# Substitutions in a minibinder designed against 3-dehydroquinate dehydratase

A cysteine, the only one in the site, lies on a β-strand of 3-dehydroquinate dehydratase that runs between two helices. The starting design, a 91-residue minibinder, paired its second strand with this target strand and set side chains against both helices. All structures and outcomes described here were computed, and none was tested by experiment.

Target sequence: MAHLLLLHGPNLNLLGTREPEVYGRTTLAQIDAALVDRAQAAGHVLHCLQSNAEHVLVERIHAAREDGTAYILINPAAFTHTSVALRDALLGVGLPFVEIHLSNPHAREPFRHHSYLSDKADGVICGFGADSYRLALEAVIARLERDA

Starting design: MKKLTQDELIELAKKEGKSDNPKKVLMVQSEFKIKDIEDEGIELSSISGVDVEKLSDELKQQIKDYYTEFIKKIYKGKDVDIDFELSNFLN

Structure prediction before any mutation:
Amino acid sequence: MAHLLLLHGPNLNLLGTREPEVYGRTTLAQIDAALVDRAQAAGHVLHCLQSNAEHVLVERIHAAREDGTAYILINPAAFTHTSVALRDALLGVGLPFVEIHLSNPHAREPFRHHSYLSDKADGVICGFGADSYRLALEAVIARLERDA
Amino acid sequence: MKKLTQDELIELAKKEGKSDNPKKVLMVQSEFKIKDIEDEGIELSSISGVDVEKLSDELKQQIKDYYTEFIKKIYKGKDVDIDFELSNFLN
């Protein structure tokens, strides 16, 4: 049994109502519930946090160092392209993590092409909408089983 | 005895609230606000196969107390307002 942490960055709380042609109609609560259920079926516990505030996410990452978290899944949203603070928090706690995006940032504006996280993430899963989360969790579960 | 671990709370919720529908999920939502800096977050956890209507008021309060203390510990020294909700979601 492992404790897993899923972090959602800014504006993801609007998911399912904002630009459904771009992001789909699935709400964040639906994503969280599906992933928590899937983790439990694999014998794990998933905790989820969404915040628009950078320091709330940073402090949650710091707590993960001491609360028995084994793996972080993070959709940093806009902080992907701006946040050295999130990068340094993730590196500082020394926990493995996977980077998640609903859309493909490489198919969007040039300012979305760079990530402060992707060079240190175990993997990046993007462009599959809500399925990006599901696929990321499956990859994490498979890795946890292989390393057990 | 009144302070349960997370694993103990999960086990009690599964036992007391066992749902006939395995797709029924107990949603544990804590919407919190850190007043000094006016920033917010939503912490979410869930337990599959639990019907909220079957949980005693005592266990609901123990769940609330656990997650309230959890959030306050993460953001210790901050004044935190928490709006707690238990509900069912059909997965």

Every substitution was made in the binder, and each candidate was compared with the working design, the best obtained up to that point.

## 1. D39Q

D39Q was predicted to impair binding. On the binder's second strand, D39 had rested against target A53 and H55 and hydrogen-bonded to the histidine. Glutamine is longer and uncharged, and either difference may have spoiled that pairing, although the candidate could not be placed reliably on the target. D39 was retained.

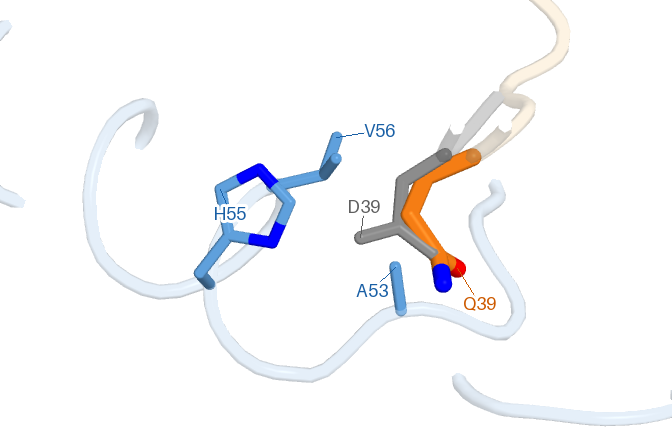
D39Q near target A53, H55 and V56, with the old side chain in gray, the new one in orange and target residues in blue. The close-ups each come from a single predicted structure, whose polar contacts are dashed; a bond that most other predictions lack is treated as absent in the text.

## 2. I47K

With I47K, computed binding went down. Binder I47, also on the second strand, had only grazed target Q40, which hardly explains why the lysine variant had no well-defined position. The β-branched isoleucine may have supported the strand itself, and it was kept.

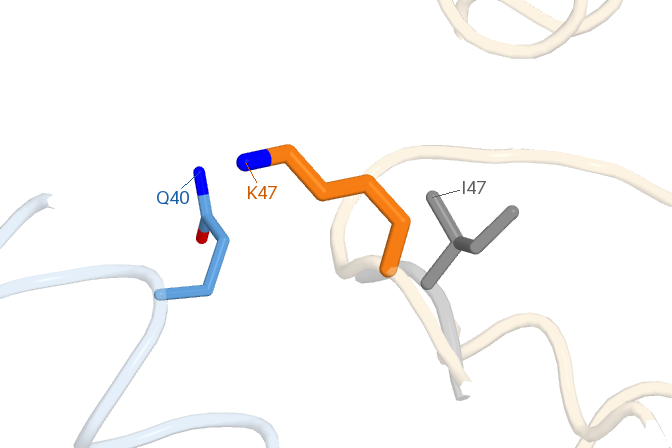
I47K beside target Q40.

## 3. I74E

I74E sent computed binding sharply down. From the binder's second helix, I74 had packed against target R60 and A63. Glutamate might seem a natural partner for arginine, but no dependable model of the complex emerged. This patch probably called for nonpolar contact with the alanine and the arginine's aliphatic stem, so I74 stayed.

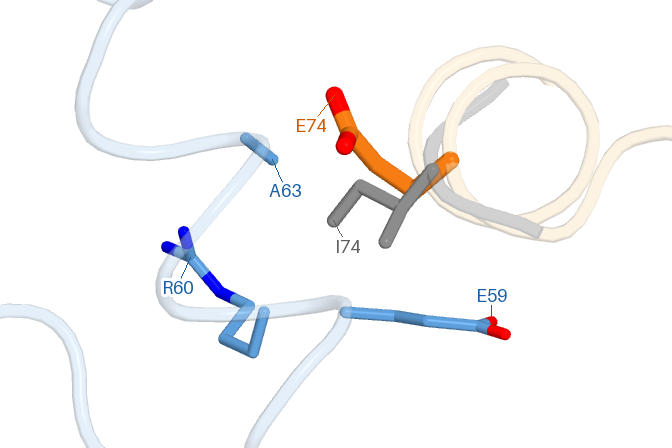
I74E laid onto the earlier design's pose, with target E59, R60 and A63.

## 4. Q6E/E43S

Together, Q6E/E43S were predicted to improve binding. In the binder's first helix, Q6 had brushed target H3, V45 and H47, whereas E6 packed against H47 and hydrogen-bonded to it. On the second strand, E43 had lightly touched target H47, C48, L49 and R60, and S43 skimmed only C48 and L49. The carboxylate–histidine pairing was a plausible source of the gain, but neither substitution was tested alone. Both entered the working design.

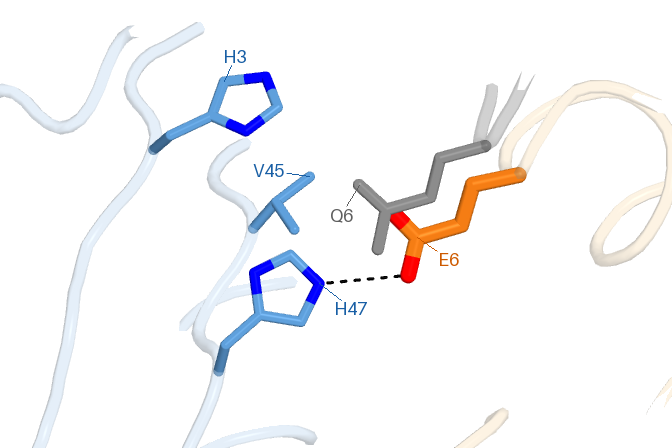
Q6E with target H3, V45 and H47.

## 5. K78A

Computed binding went down with K78A. The binder's loop lysine had formed a salt bridge with target E59, which alanine could not replace. Binder F70 gained contact with target R60, but binder D39 left target H55, and binder E40 lost its backbone hydrogen bond to target S51. The salt bridge may therefore have steadied that whole end of the interface. K78 was retained.

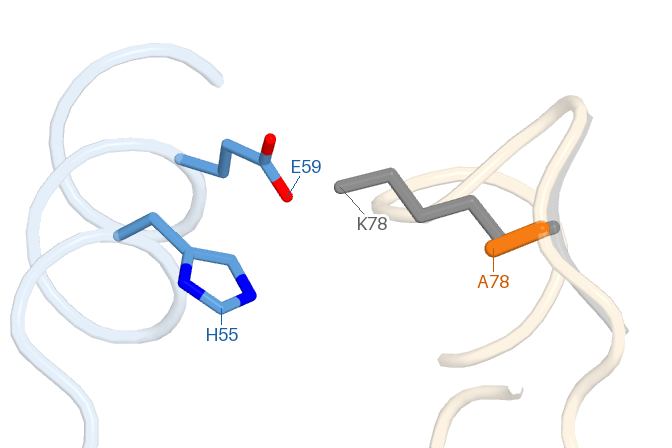
K78A near target H55 and E59.

## 6. E6S/I47S

E6S/I47S was predicted to impair binding severely. Binder S6, presumably too short, lost the hold on target H47, while binder S47 grazed target Q40 much as isoleucine had. Binder F32 also parted from target V56, and binder D39 from target H55. The loss could not be assigned to either serine, and neither was kept.

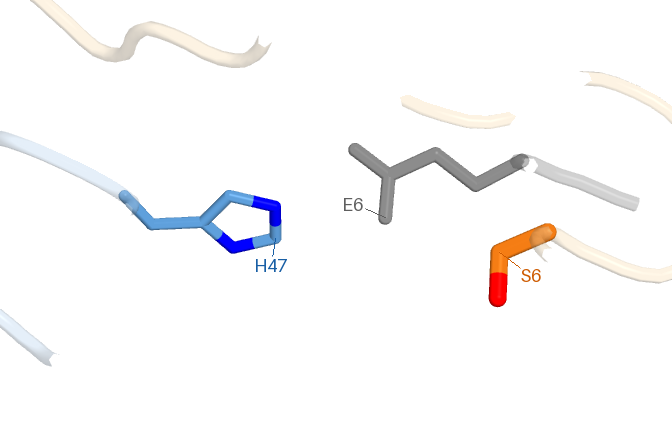
E6S beside target H47.

## 7. F70T

F70T left computed binding essentially unchanged. The phenylalanine, in the binder's second helix, had lain against target H47, and threonine made no persistent contact. The ring thus appeared dispensable, but removing it brought no gain and F70 remained.

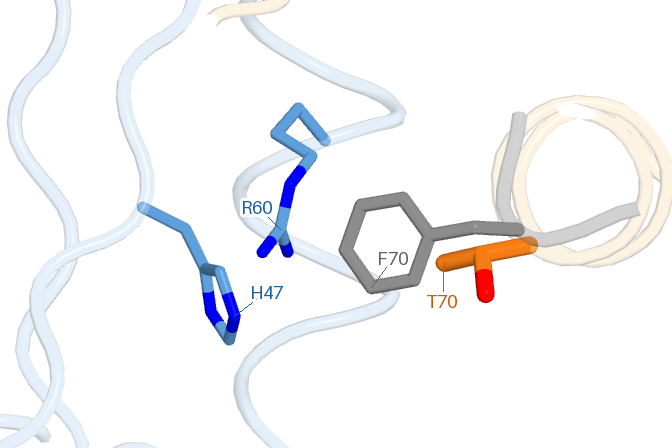
F70T with target H47 and R60.

## 8. E40G

For E40G, computed binding went far down. Binder E40 had hydrogen-bonded to target S51 through its backbone. Glycine retains those backbone atoms, yet the candidate's placement became uncertain. Its flexibility may have loosened the second strand, or the acidic side chain may have mattered in a way the contacts did not reveal. E40 was kept.

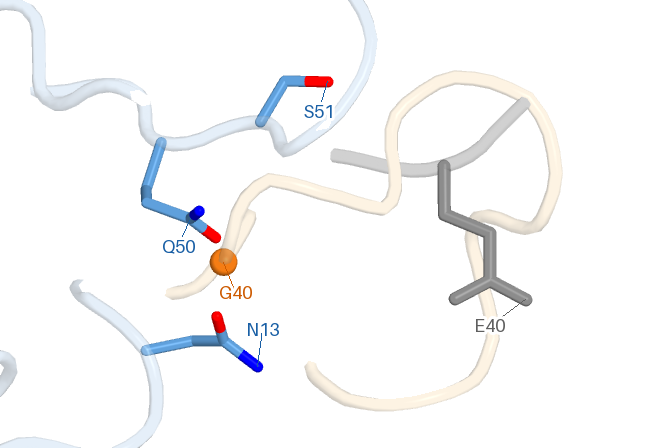
E40G laid onto the earlier design's pose, with target N13, Q50 and S51.

## 9. E6M/F32M

The pair E6M/F32M was predicted to impair binding greatly. Binder M6 merely brushed target H3 and H47, without the glutamate's hydrogen bond. On the binder's first strand, M32 kept only slight contact with target L49 and V56, a nonpolar patch that the phenylalanine ring had covered. The binder's hydrogen bonds to target H55 and S51 also disappeared, although binder F70 reached target R60. Either methionine could have been responsible, and both were discarded.

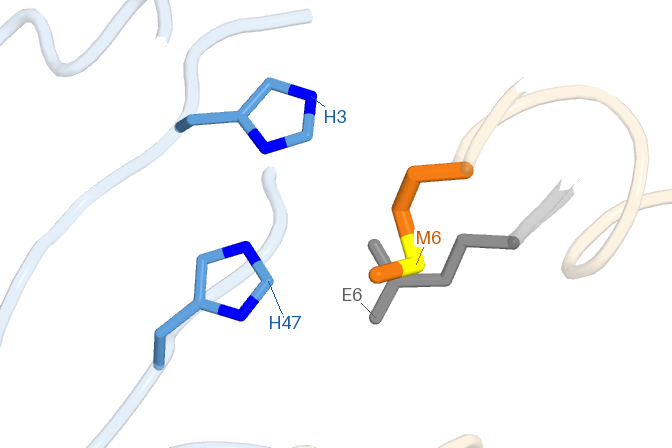
E6M near target H3 and H47.

## 10. S46D

S46D drove computed binding steeply down. Binder S46, on the second strand, had packed against target V36 and made a backbone hydrogen bond to target Q40. The aspartate variant yielded no trustworthy pose. A larger, negative side chain was probably ill suited to a tight space flanked by target D32 and D37, and it was not adopted.

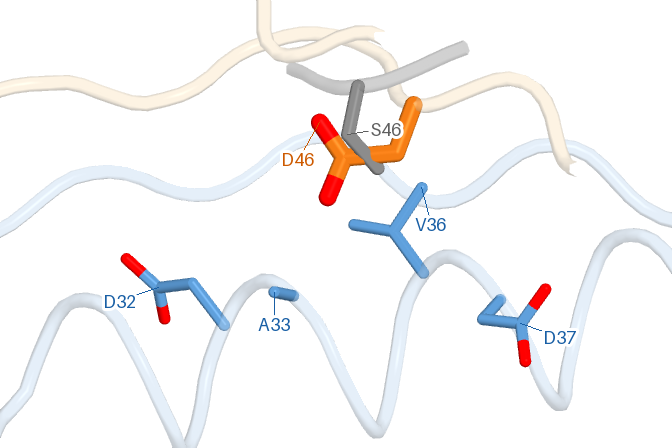
S46D with target D32, A33, V36 and D37.

## 11. F32Y/Y75A

F32Y/Y75A was predicted to impair binding heavily. Binder F32 had covered target L49 and V56, while the binder's loop residue Y75 had packed on target V56 and E59 and hydrogen-bonded to the V56 backbone. The candidate added a hydroxyl at the nonpolar patch and removed the neighboring ring, and it could not be positioned with confidence. The two effects were inseparable, and both original residues stayed.

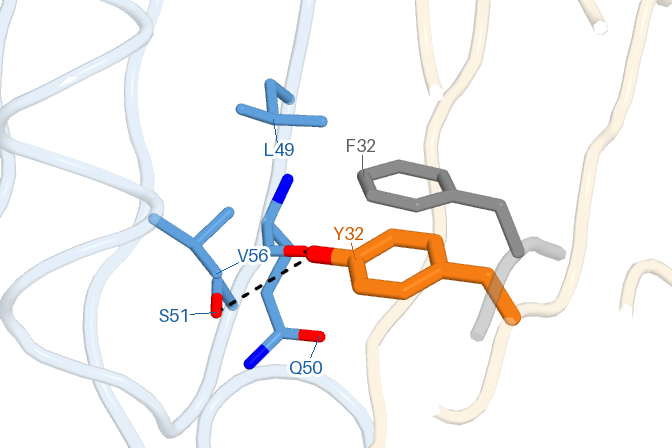
F32Y near target L49, Q50, S51 and V56.

## 12. E40I/S45N

Computed binding went down markedly with E40I/S45N. Binder I40 leaned on target S51 without the former backbone hydrogen bond, and binder position 45 traded a glancing contact with target H47 for one with V36. The binder gained contacts with target A29, D32 and L49, but binder F32 left target V56, and binder D39 lost both target A53 and its hydrogen bond to H55. This pattern suggested an unfavorable shift of the binder, attributable to neither substitution alone. The pair was dropped.

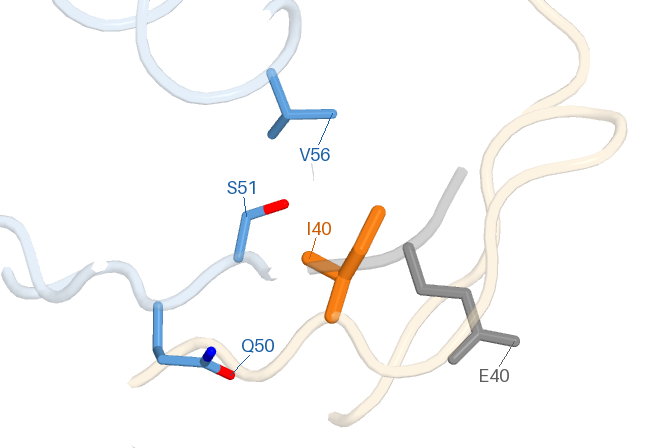
E40I with target Q50, S51 and V56.

## 13. L44S

L44S was predicted to improve binding. On the second strand, binder L44 had packed against target A29 and D32. Serine preserved the backbone pairing with target C48 and hydrogen-bonded to D32, probably suiting that carboxylate better than a hydrocarbon did. The gain came despite binder S46 leaving target V36 and binder N91 losing its hydrogen bond to target D37. S44 was carried forward.

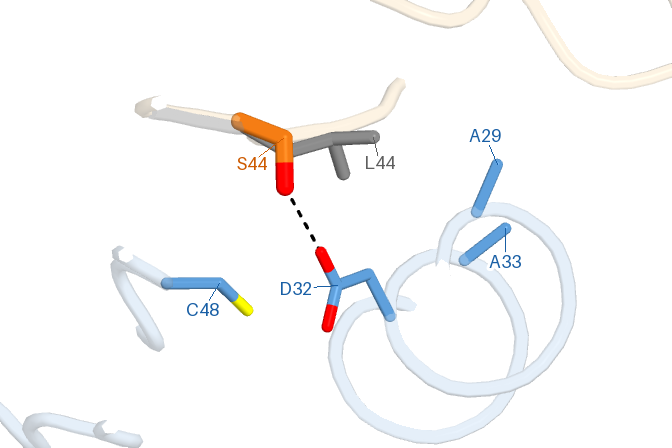
L44S with target A29, D32, A33 and C48.

## 14. S46G

With S46G, computed binding went up. In the working design, binder S46 had touched target A33 and made a backbone hydrogen bond to target Q40, whereas glycine only skimmed V36 and Q40. The new contacts arose on the binder's first strand, where V25 met target D37 and M27 exchanged target A29 for D32 and V36. Removing the side chain may have let the sheet settle closer to the target helix, consistent with the earlier loss on introducing aspartate. G46 joined the working design.

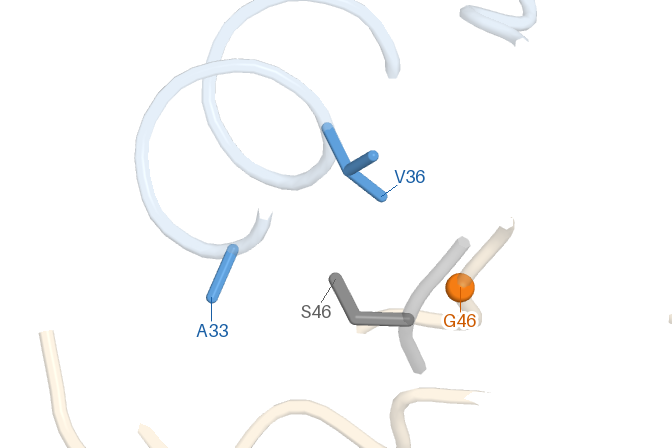
S46G beside target A33 and V36.

## 15. D7F

D7F had no appreciable effect on computed binding. In the binder's first helix, D7 had touched target M1, and phenylalanine extended this contact to target H3 and V45. Extra packing at this edge of the site apparently offered little, and D7 was retained.

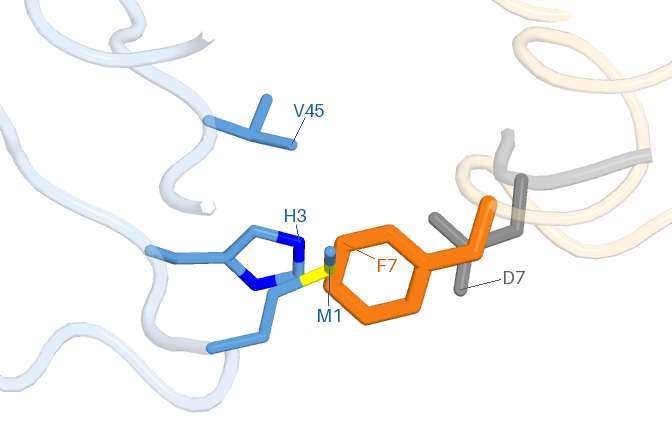
D7F with target M1, H3 and V45.

## 16. E53D

Computed binding held level with E53D. Neither acid in this binder loop made a lasting contact with the target, so shortening the side chain while preserving its charge changed little. E53 remained.

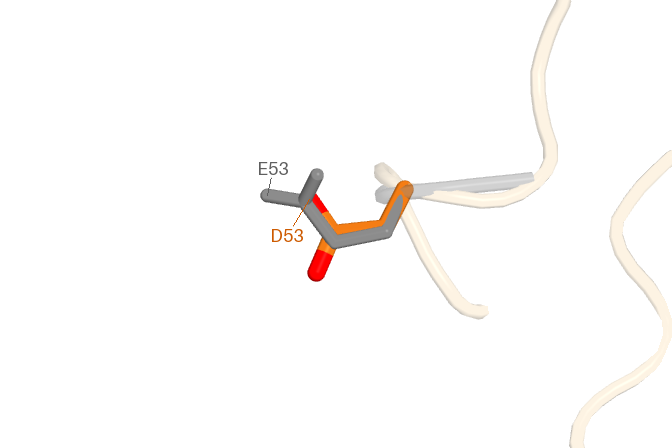
E53D, with no target residue close enough to be drawn.

## 17. D7V

D7V was predicted neither to improve nor to impair binding. Binder V7 made fainter contact with target M1 than aspartate had. Together with the phenylalanine result, this suggested a position tolerant of both size and polarity. The working design kept D7.

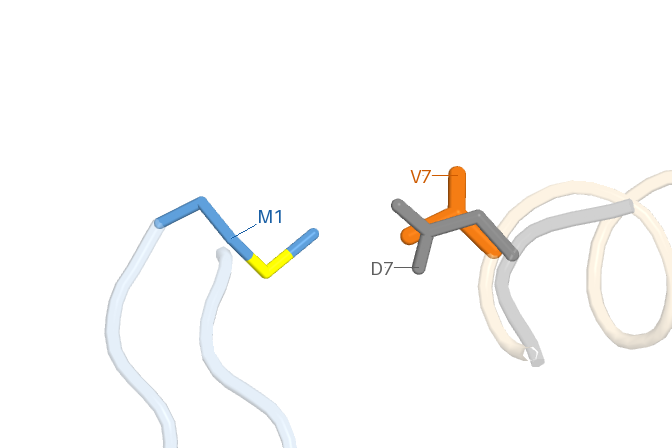
D7V beside target M1.

## 18. S48L/I74V

S48L/I74V was predicted to impair binding. Binder S48, on the second strand, had hydrogen-bonded through its side chain to target D37 and Q40. Leucine packed against both and against target A41, but retained only the backbone bond to Q40. Binder V74 still contacted target R60 and A63, and binder F70 gained contact with R60. Loss of the hydroxyl was a likely cause, although the smaller valine may have contributed. Neither was adopted.

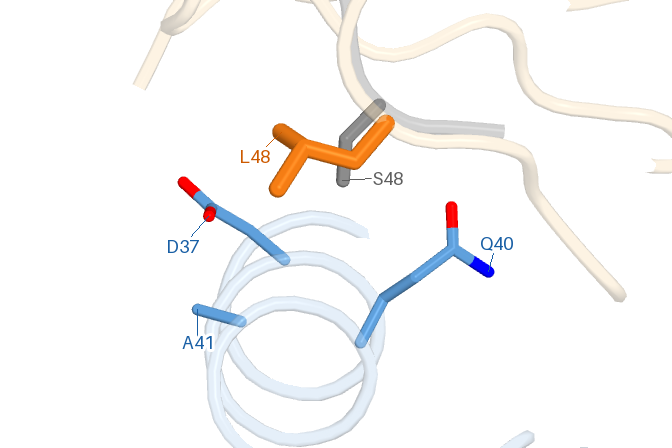
S48L with target D37, Q40 and A41.

## 19. E40D/S44N

After E40D/S44N, computed binding stayed about the same. Binder D40 maintained the backbone hydrogen bond to target S51, and binder N44, like serine, hydrogen-bonded to target D32 and paired with the target C48 backbone. Elsewhere, binder M27 left target V36, while binder N91 gained packing on target D37 and lost its bond to the target A33 backbone. Both substitutions appeared to conserve the relevant chemistry, and the working design was unchanged.

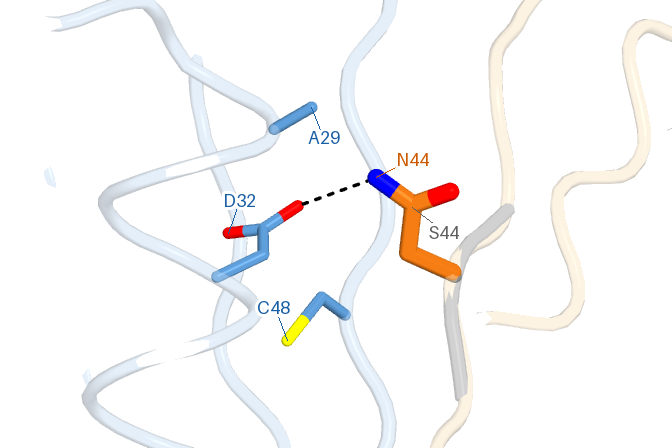
S44N with target A29, D32 and C48.

## Final design and preferences of the site

The best design, from candidate 14, carried Q6E/E43S/L44S/S46G. It was predicted to bind far better than the starting design, with a confidently modelled interface.

Final design: MKKLTEDELIELAKKEGKSDNPKKVLMVQSEFKIKDIEDEGISSSGISGVDVEKLSDELKQQIKDYYTEFIKKIYKGKDVDIDFELSNFLN

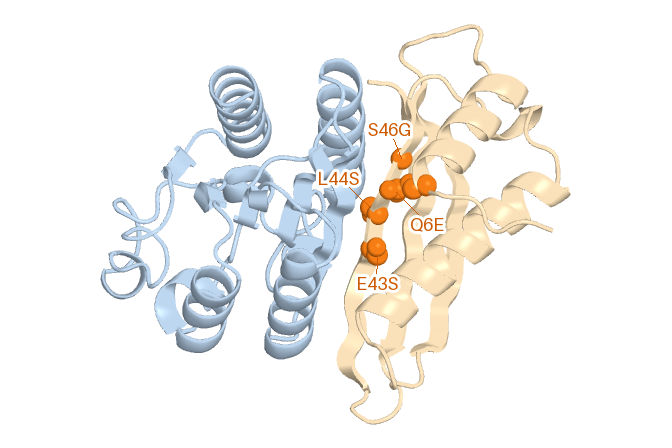
The final complex, with the target in pale blue, the binder in pale orange and side chains that differ from the start as orange spheres.

The predictions favored a binder strand paired through its backbone at positions 40, 42 and 44 with target S51, Q50 and C48. Along this strand, they preferred aspartate at 39 for target H55, an acid at 40, a small hydrogen-bond donor at 44 for target D32, glycine at 46 and isoleucine at 47. Around it, they favored nonpolar I74 against target R60 and A63, and K78 opposite target E59.

Paired substitutions gave less direct support for binder E6 at target H47, binder S48 at target D37 and Q40, and the binder's aromatic F32 and Y75 around target V56. Binder positions 7, 53 and 70 tolerated the replacements tried. The predictions argued against a negative charge at binder positions 46 or 74, glycine at 40, and trading side-chain hydrogen bonds for nonpolar bulk.